# A nanobody against a DUF1922 protein

One leucine stands apart in this site on the DUF1922 domain-containing protein from Methanogenium: it is the only residue there that sits on a strand. Nearly all the others lie on helices, in a mixture of charged, polar and hydrophobic side chains.

Target sequence: MYIIVRCESCGTFTYIDRFQNWKLCPVCGETMQKSSVRKYLEVENHHDADAVVVELERYLHQNKRTDLTPDETRKLRAEYARRVSSDIH

Starting nanobody: QVQLQESGGGLVQAGGSLRLSCAASERTFSRKHMGWFRQGPGKEREFAAAISWSGGITYYADSVKGRFTISRDNDKNTVYLQMNSLKPDDTAVYYCAAYRGLLVLMGHSESSYLYWGQGTQVTVSS

Co-folded model of the target and the binder:
Amino acid sequence: MYIIVRCESCGTFTYIDRFQNWKLCPVCGETMQKSSVRKYLEVENHHDADAVVVELERYLHQNKRTDLTPDETRKLRAEYARRVSSDIH
Amino acid sequence: QVQLQESGGGLVQAGGSLRLSCAASERTFSRKHMGWFRQGPGKEREFAAAISWSGGITYYADSVKGRFTISRDNDKNTVYLQMNSLKPDDTAVYYCAAYRGLLVLMGHSESSYLYWGQGTQVTVSS
């Protein structure tokens, strides 16, 4: 389980393991505390986490935006949950 | 080499129905999310609908929700847009598009799409 987060200092998207309490930002080196960092989405594995980070950064860059709207964040979470449920055999 | 090709456009009276098709090569269609966009006279191109590569997840613009249905047939490498209860404001060139990604949510933005068709004209008379 991984949590998609955003560095409060430089704004990069990254992810933390569910059981990590902190991480150094891979871009700016600031300490990111799990307890205080903004959380976007929980994902099942690191391959999904890598994909979501890349897709979010590309989407925001291509649309010249700095963040998701609250509605987009809600839809992101709902879509991932549906994807996980549809993989049940 | 044609990668996406729309068909099924035409003239229809308000309240009528029309079904658009978009045929793709297997290479273009395989594991791609598909979308429909439209551009009305003097307007910017806007999102209409998107469908995940498996067909399990769909999104619609508010202006078409409840009237339009996107679907796909992966055996035929074809995506469809069923348009019901058509209004004069639905008059536009309709474009089919494709992209690869984890999430279909990003498909509401035209910048997400790598492959585009040439468009098909839909005209709704009052």

Every structure and binding outcome here came from computed models of the complex, and none was measured. Numbering runs sequentially along each chain and follows no antibody scheme, and the leucine just mentioned is target Leu41. Each step was compared with the reference, the best design up to that point.

## The CDR3 and CDR2 loops

Step 1 changed Gly101 to Arg and Leu102 to Lys in the binder's third binding loop, CDR3. Per the model, the pair probably impaired recognition of the target. Neither the start nor this more positively charged variant could be placed reliably, so contacts offered no explanation. The start remained the reference.

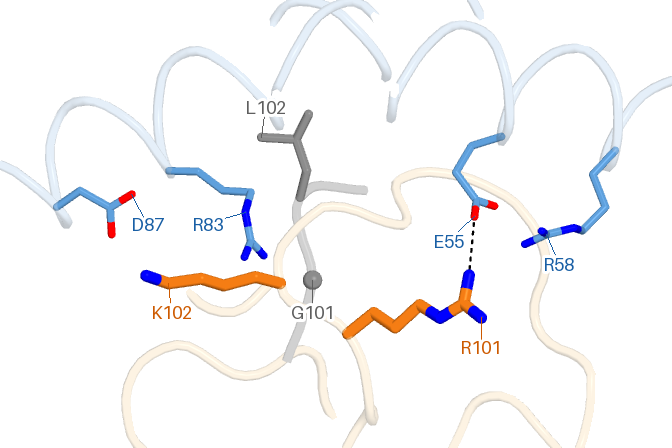
Gly101 to Arg and Leu102 to Lys (old side chains gray, new orange) near target Glu55, Arg58, Arg83 and Asp87 (blue), with the old binder laid onto the new pose. Each close-up shows one of several predicted models, with close polar atoms joined by dashes; the discussion ignores those that don't recur across predictions.

Step 2 changed Ile57 to Thr in the binder's CDR2, and the takeaway was that predicted binding held about steady. The smaller, more polar side chain left the docking just as uncertain and was not kept.

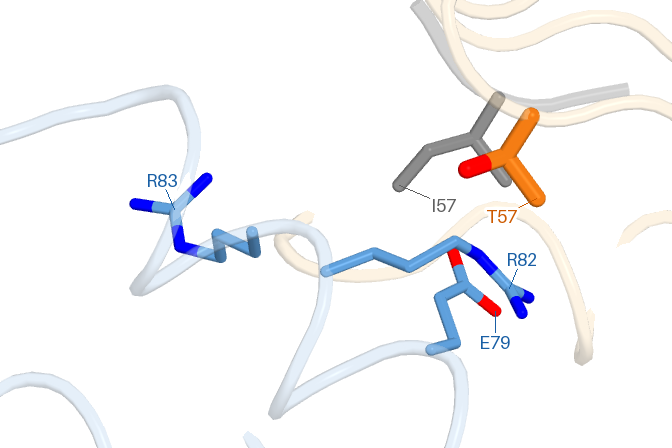
Ile57 to Thr near target Glu79, Arg82 and Arg83.

Step 3, binder Gly101 to Lys, gave a computed interface likely worse than the reference's. A long cation replaced a flexible glycine, but there was no dependable pose to interpret. The mutation was dropped.

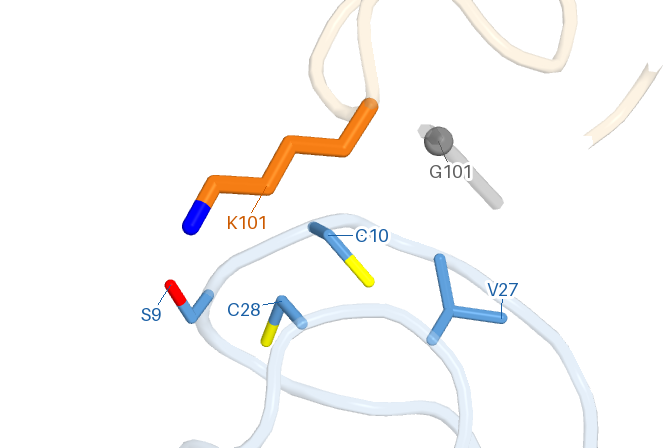
Gly101 to Lys near target Ser9, Cys10, Val27 and Cys28, overlaid on the new pose.

Step 4 changed binder Ile57 to Arg, which the model suggested weakened recognition. Placement was again unresolved, leaving the cost of trading a hydrocarbon for a charge unexplained, and isoleucine stayed.

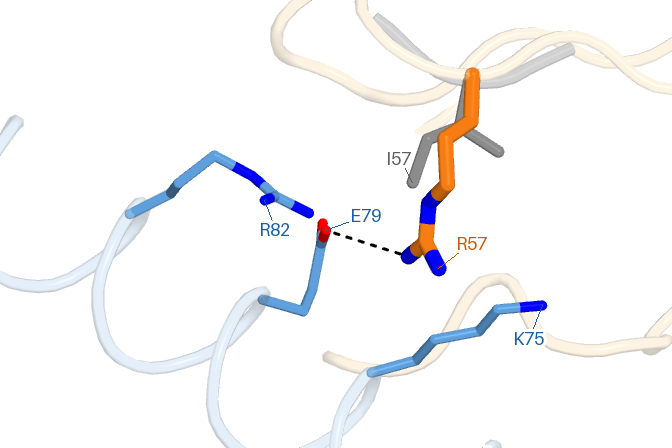
Ile57 to Arg near target Lys75, Glu79 and Arg82, overlaid on the new pose.

Step 5 changed Ser111 to Thr in CDR3, and predicted binding improved. The binder now had a credible pose, with Thr111 hydrogen-bonded to target Asn63. Threonine keeps serine's hydroxyl and adds a methyl branch, which may have steadied the loop. This design became the reference.

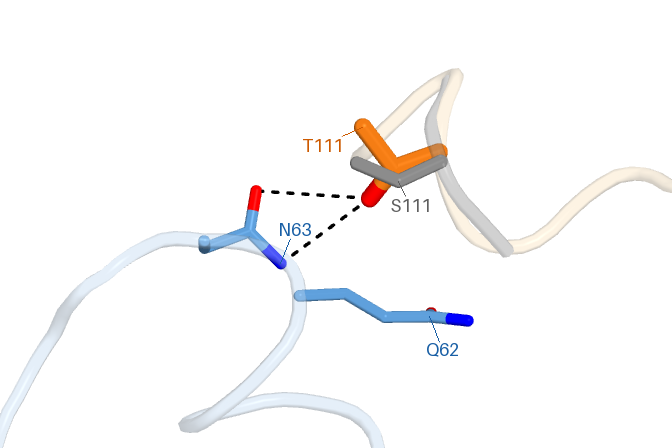
Ser111 to Thr near target Gln62 and Asn63.

## The helical face around target Glu55 and Glu79

Step 6 tried binder Gly101 to Lys in this new background, and the modelled interface was far worse than the reference's. Glycine had only grazed target Glu55, and with lysine the defined pose disappeared. A nearby acid does not guarantee a salt bridge: the loop may have needed glycine's small size or backbone freedom. Glycine stayed.

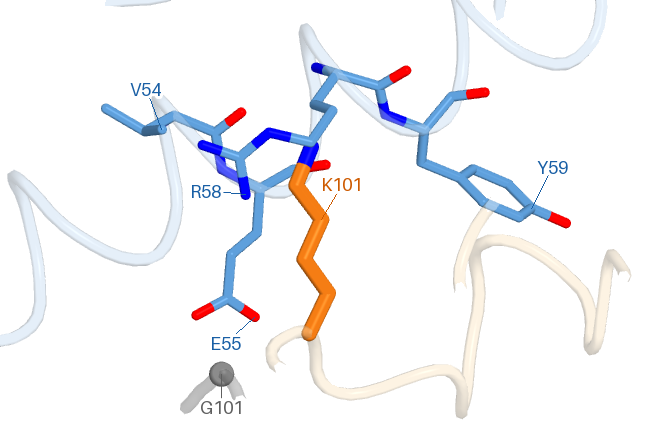
Gly101 to Lys near target Val54, Glu55, Arg58 and Tyr59, overlaid on the earlier pose.

Step 7 combined Tyr59 to Trp in CDR2 with Leu102 to Ser in CDR3. Per the model, recognition probably suffered badly. Binder Tyr59 had packed against and hydrogen-bonded to target Glu79. Leu102 had rested on target Asp48, Ala51 and Arg83, with backbone hydrogen bonds to Glu55 and Arg83. The variant could not be docked reliably and was discarded, and either mutation could have been responsible.

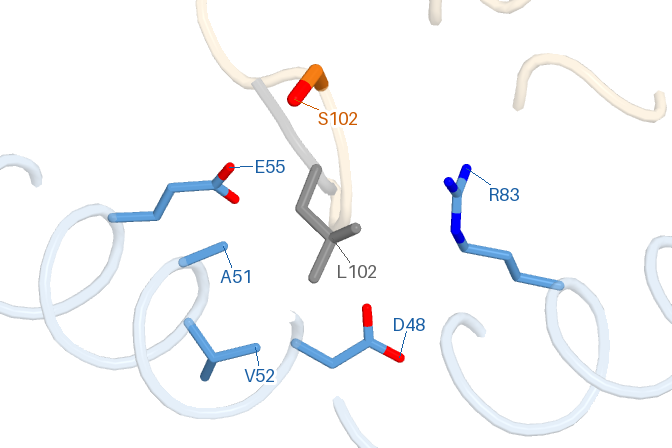
Leu102 to Ser near target Asp48, Ala51, Val52, Glu55 and Arg83.

Step 8 changed Leu103 to Phe in CDR3, and the takeaway was a large gain in predicted binding. Leucine had lain against target Leu76 and Glu79. Phenylalanine kept those contacts and the backbone hydrogen bond to Glu55 while also reaching Val52 and Tyr80, so the ring probably filled a hydrophobic hollow more completely. Binder Leu102 traded target Asp48 and Arg83 for Val52, and binder Leu105 met target Glu72. This became the reference.

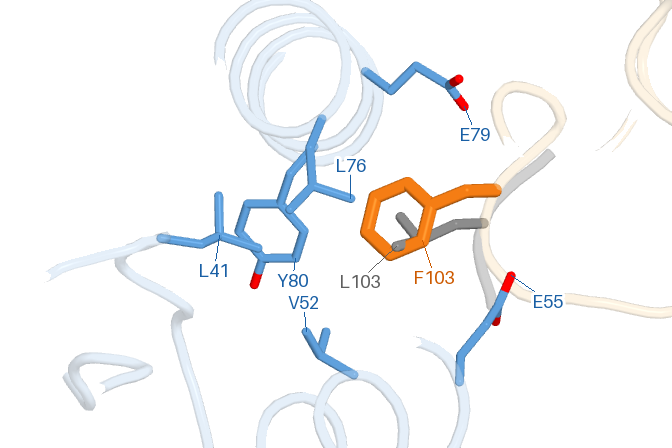
Leu103 to Phe among target Leu41, Val52, Glu55, Leu76, Glu79 and Tyr80.

Step 9 changed binder Phe103 to Val and Leu105 to Ile, giving a far poorer computed interface than the reference's. Leu105 had touched target Glu72, Lys75 and Leu76, its backbone bonded to Glu79, but no trustworthy pose survived. Valine may have underfilled the hollow, or branching close to the backbone may have distorted the loop. Neither mutation was kept.

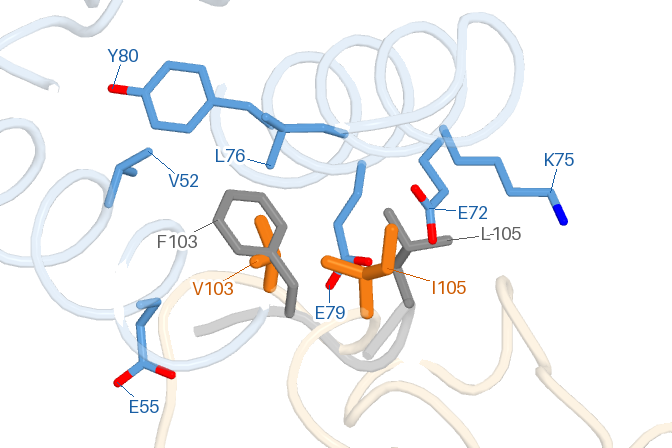
Phe103 to Val and Leu105 to Ile near target Val52, Glu72, Lys75, Leu76, Glu79 and Tyr80.

Step 10, Gly56 to Ala in CDR2, probably left recognition intact according to the model. Glycine had merely brushed target Arg82 and alanine made no lasting contact, which suggested a peripheral position. The reference was unchanged.

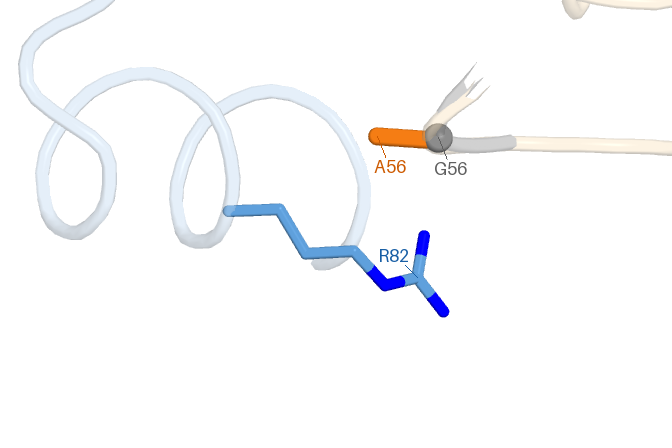
Gly56 to Ala beside target Arg82.

Step 11 changed Met106 to Trp in CDR3, and binding was predicted to improve. Methionine had leaned on target Tyr59, whereas tryptophan covered Glu55, Leu56, Tyr59, Leu68 and Leu76 and hydrogen-bonded to Glu55. A broad ring carrying an NH donor plausibly suited this hydrophobic patch with an acidic edge.

Elsewhere, binder Thr111 exchanged its bond to target Asn63 for packing against Gln62, while binder Leu102 and Leu105 lost target Val52 and Glu72, respectively. This design became the reference.

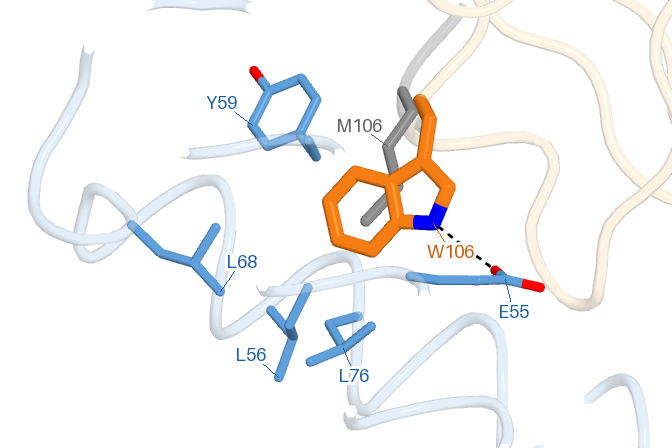
Met106 to Trp among target Glu55, Leu56, Tyr59, Leu68 and Leu76.

Step 12, binder Leu102 to Gln, left the modelled interface far below the reference's. Leucine had packed against target Arg83, with a backbone bond to Glu55, and glutamine gave no reliable placement. Every polar replacement here had been part of a poorer design, suggesting a need for nonpolar surface. Leucine stayed.

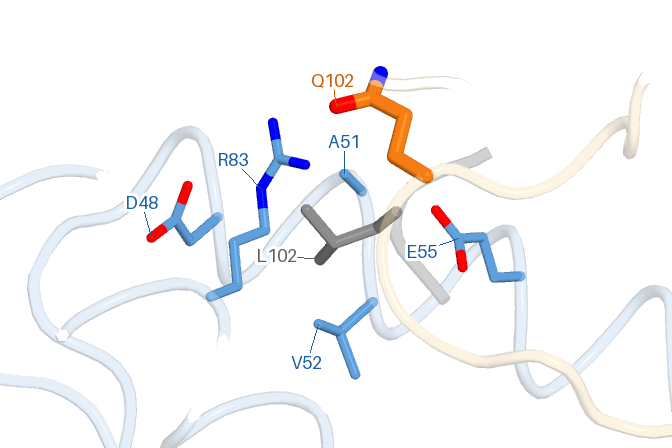
Leu102 to Gln near target Asp48, Ala51, Val52, Glu55 and Arg83.

Step 13 changed binder Leu105 to Pro, which per the model severely impaired recognition. Leucine had contacted target Lys75 and Leu76 and bonded through its backbone to Glu79. Proline lacks a backbone NH and restricts loop shape, either of which might explain why the pose became uncertain. It was rejected.

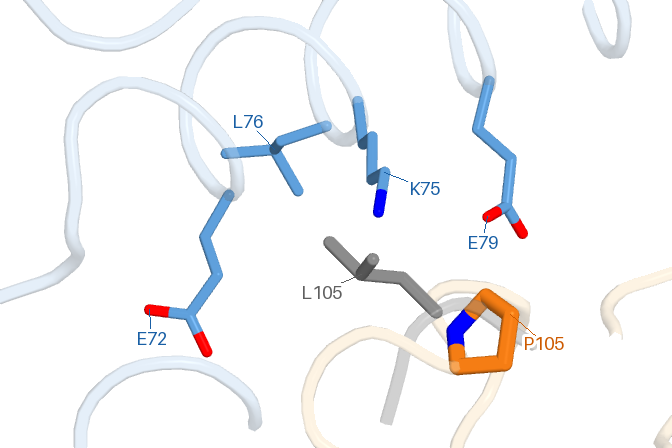
Leu105 to Pro near target Glu72, Lys75, Leu76 and Glu79, overlaid on the earlier pose.

Step 14 paired binder Phe103 to Leu with Trp106 to Phe, and predicted binding deteriorated sharply. Position 103 lost target Val52, Leu76 and Tyr80, while position 106 lost Leu68, Leu76 and its hydrogen bond to Glu55. The smaller side chains probably covered too little hydrophobic surface, though their shares of the loss could not be separated. The reference stood.

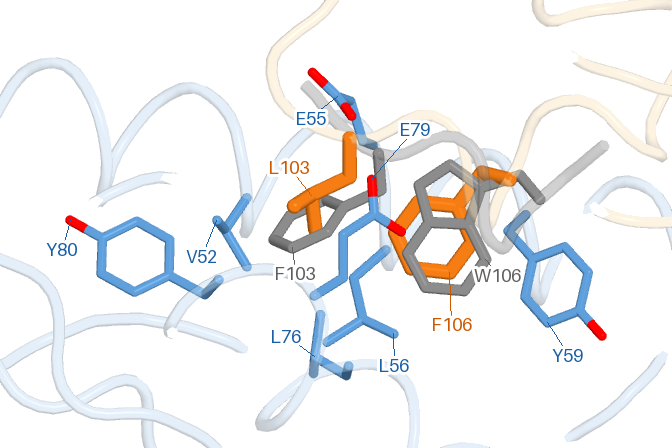
Phe103 to Leu and Trp106 to Phe near target Val52, Glu55, Leu56, Tyr59, Leu76 and Tyr80.

## The polar flanks around target Lys75, Arg82 and Asn63

Step 15, binder Tyr59 to Pro, gave a computed interface roughly equal to the reference's. Packing against target Lys75 and a hydrogen bond to Glu79 vanished, while binder Leu102 regained target Asp48. The tyrosine's contacts therefore seemed dispensable or replaceable, although proline was not adopted.

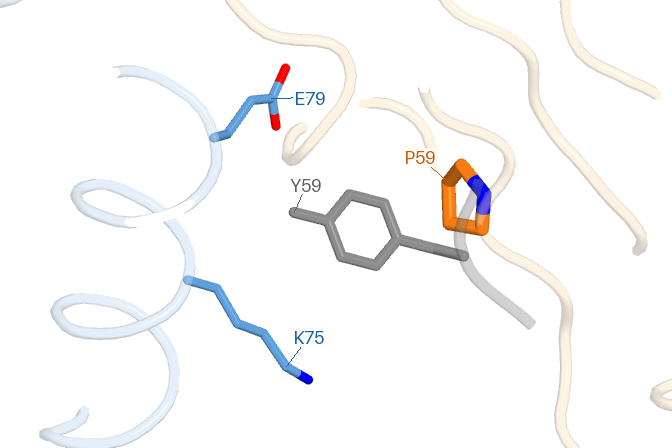
Binder Tyr59 to Pro near target Lys75 and Glu79.

Step 16 combined Tyr59 to Phe in CDR2 with Ser109 to Gly in CDR3. The model indicated much weaker recognition. Each mutation removed a hydroxyl and a hydrogen bond, to target Glu79 and Asn63 respectively. Binder Phe103 also lost its backbone bond to target Glu55, and Trp106 lost target Leu68. The tolerance of proline at 59 cast suspicion on Gly109, but that mutation was never tested alone. Both were dropped.

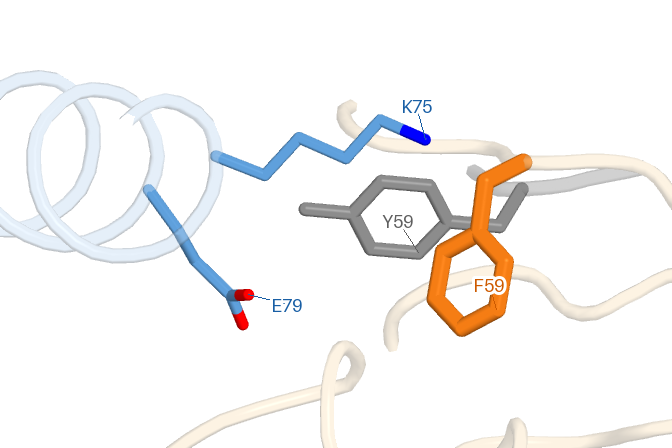
Binder Tyr59 to Phe near target Lys75 and Glu79.

Step 17 changed Ser54 to Asp and Ile57 to Thr in CDR2, and the takeaway was better predicted binding. Serine had lacked a stable partner, whereas Asp54 formed a salt bridge with target Arg82. Isoleucine had rested on target Glu79 and Arg82, whereas Thr57 met Lys75 and hydrogen-bonded to Arg82.

The pose shifted, adding backbone bonds from binder Thr58 to target Lys75 and from binder Gly101 to target Arg83. Binder Tyr59 lost its bond to target Glu79, as did the backbones of Leu102 and Phe103 to target Glu55. Complementing Arg82 plausibly helped, but the credit belonged to the pair, since Thr57 had been tried alone only in the starting design. Both mutations entered the reference.

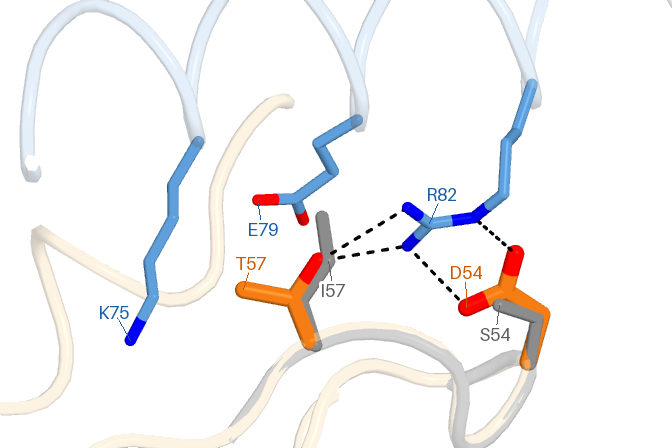
Ser54 to Asp and Ile57 to Thr near target Lys75, Glu79 and Arg82, overlaid on the new pose.

Step 18 changed binder Asp54 to Asn and Thr111 to Ile, and the modelled interface was likely worse than the reference's. Neutral Asn54 gave up the salt bridge for a hydrogen bond to target Ser86, while Ile111 pressed against target Gln62, which threonine had only skimmed. The pose moved again, undoing the new backbone bonds to Lys75 and Arg83. The lost charge was a plausible but unisolated cause, and neither mutation was kept.

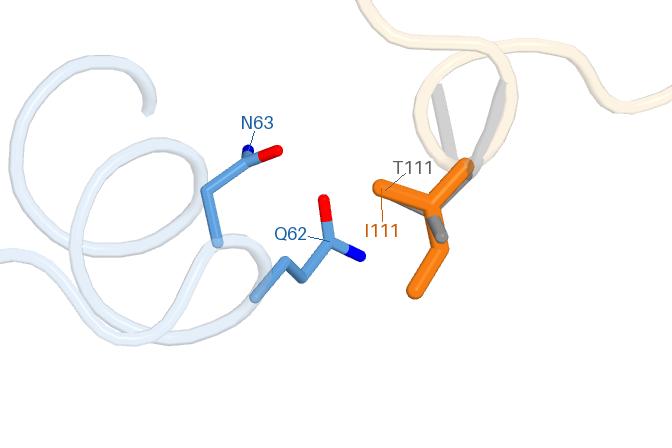
Thr111 to Ile near target Gln62 and Asn63, overlaid on the new pose.

Step 19 changed binder Tyr59 to Asp, which per the model greatly impaired recognition. Packing against target Lys75 disappeared, but proline had lost that contact harmlessly in an earlier reference, so contacts alone did not explain the result. Repulsion from target Glu72 or Glu79 was one possibility. Tyrosine stayed.

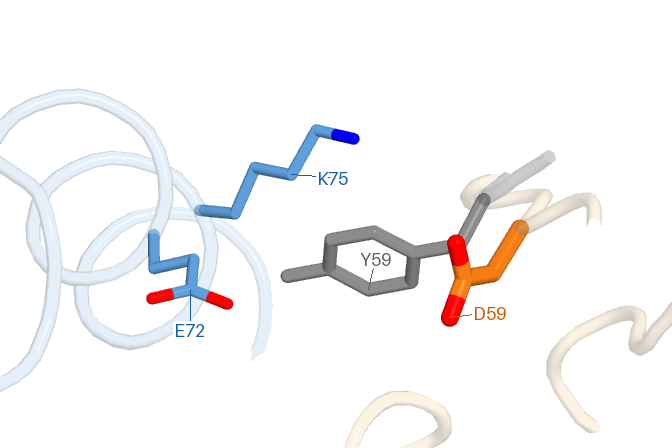
Binder Tyr59 to Asp near target Glu72 and Lys75.

## The whole interface

The best design came from step 17 and carried Ser54 to Asp, Ile57 to Thr, Leu103 to Phe, Met106 to Trp and Ser111 to Thr. It had a confidently modelled interface and was predicted to bind far better than the start.

Final nanobody: QVQLQESGGGLVQAGGSLRLSCAASERTFSRKHMGWFRQGPGKEREFAAAISWDGGTTYYADSVKGRFTISRDNDKNTVYLQMNSLKPDDTAVYYCAAYRGLFVLWGHSETSYLYWGQGTQVTVSS

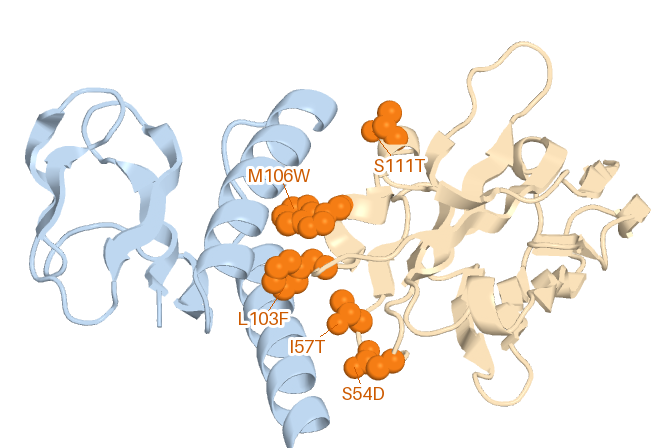
The final complex, with the target pale blue, the binder pale orange and side chains that differ from the start as orange spheres.

The predictions favored large aromatics in CDR3. In the final model, binder Phe103 lay against target Leu41, Leu76, Glu79 and Tyr80, and binder Trp106 against target Glu55, Leu56 and Tyr59. Leucines at binder positions 102 and 105 extended the packing, while the backbones of Gly101 and Val104 bonded to target Arg83 and Glu79.

Around that core, the models preferred polar binder residues: an acid at 54 together with threonine at 57 facing target Arg82, and small hydroxyl side chains at 109 and 111. They argued against long cations at 101, polar side chains at 102, shrinking the aromatic pair, proline at 105 and aspartate at binder position 59.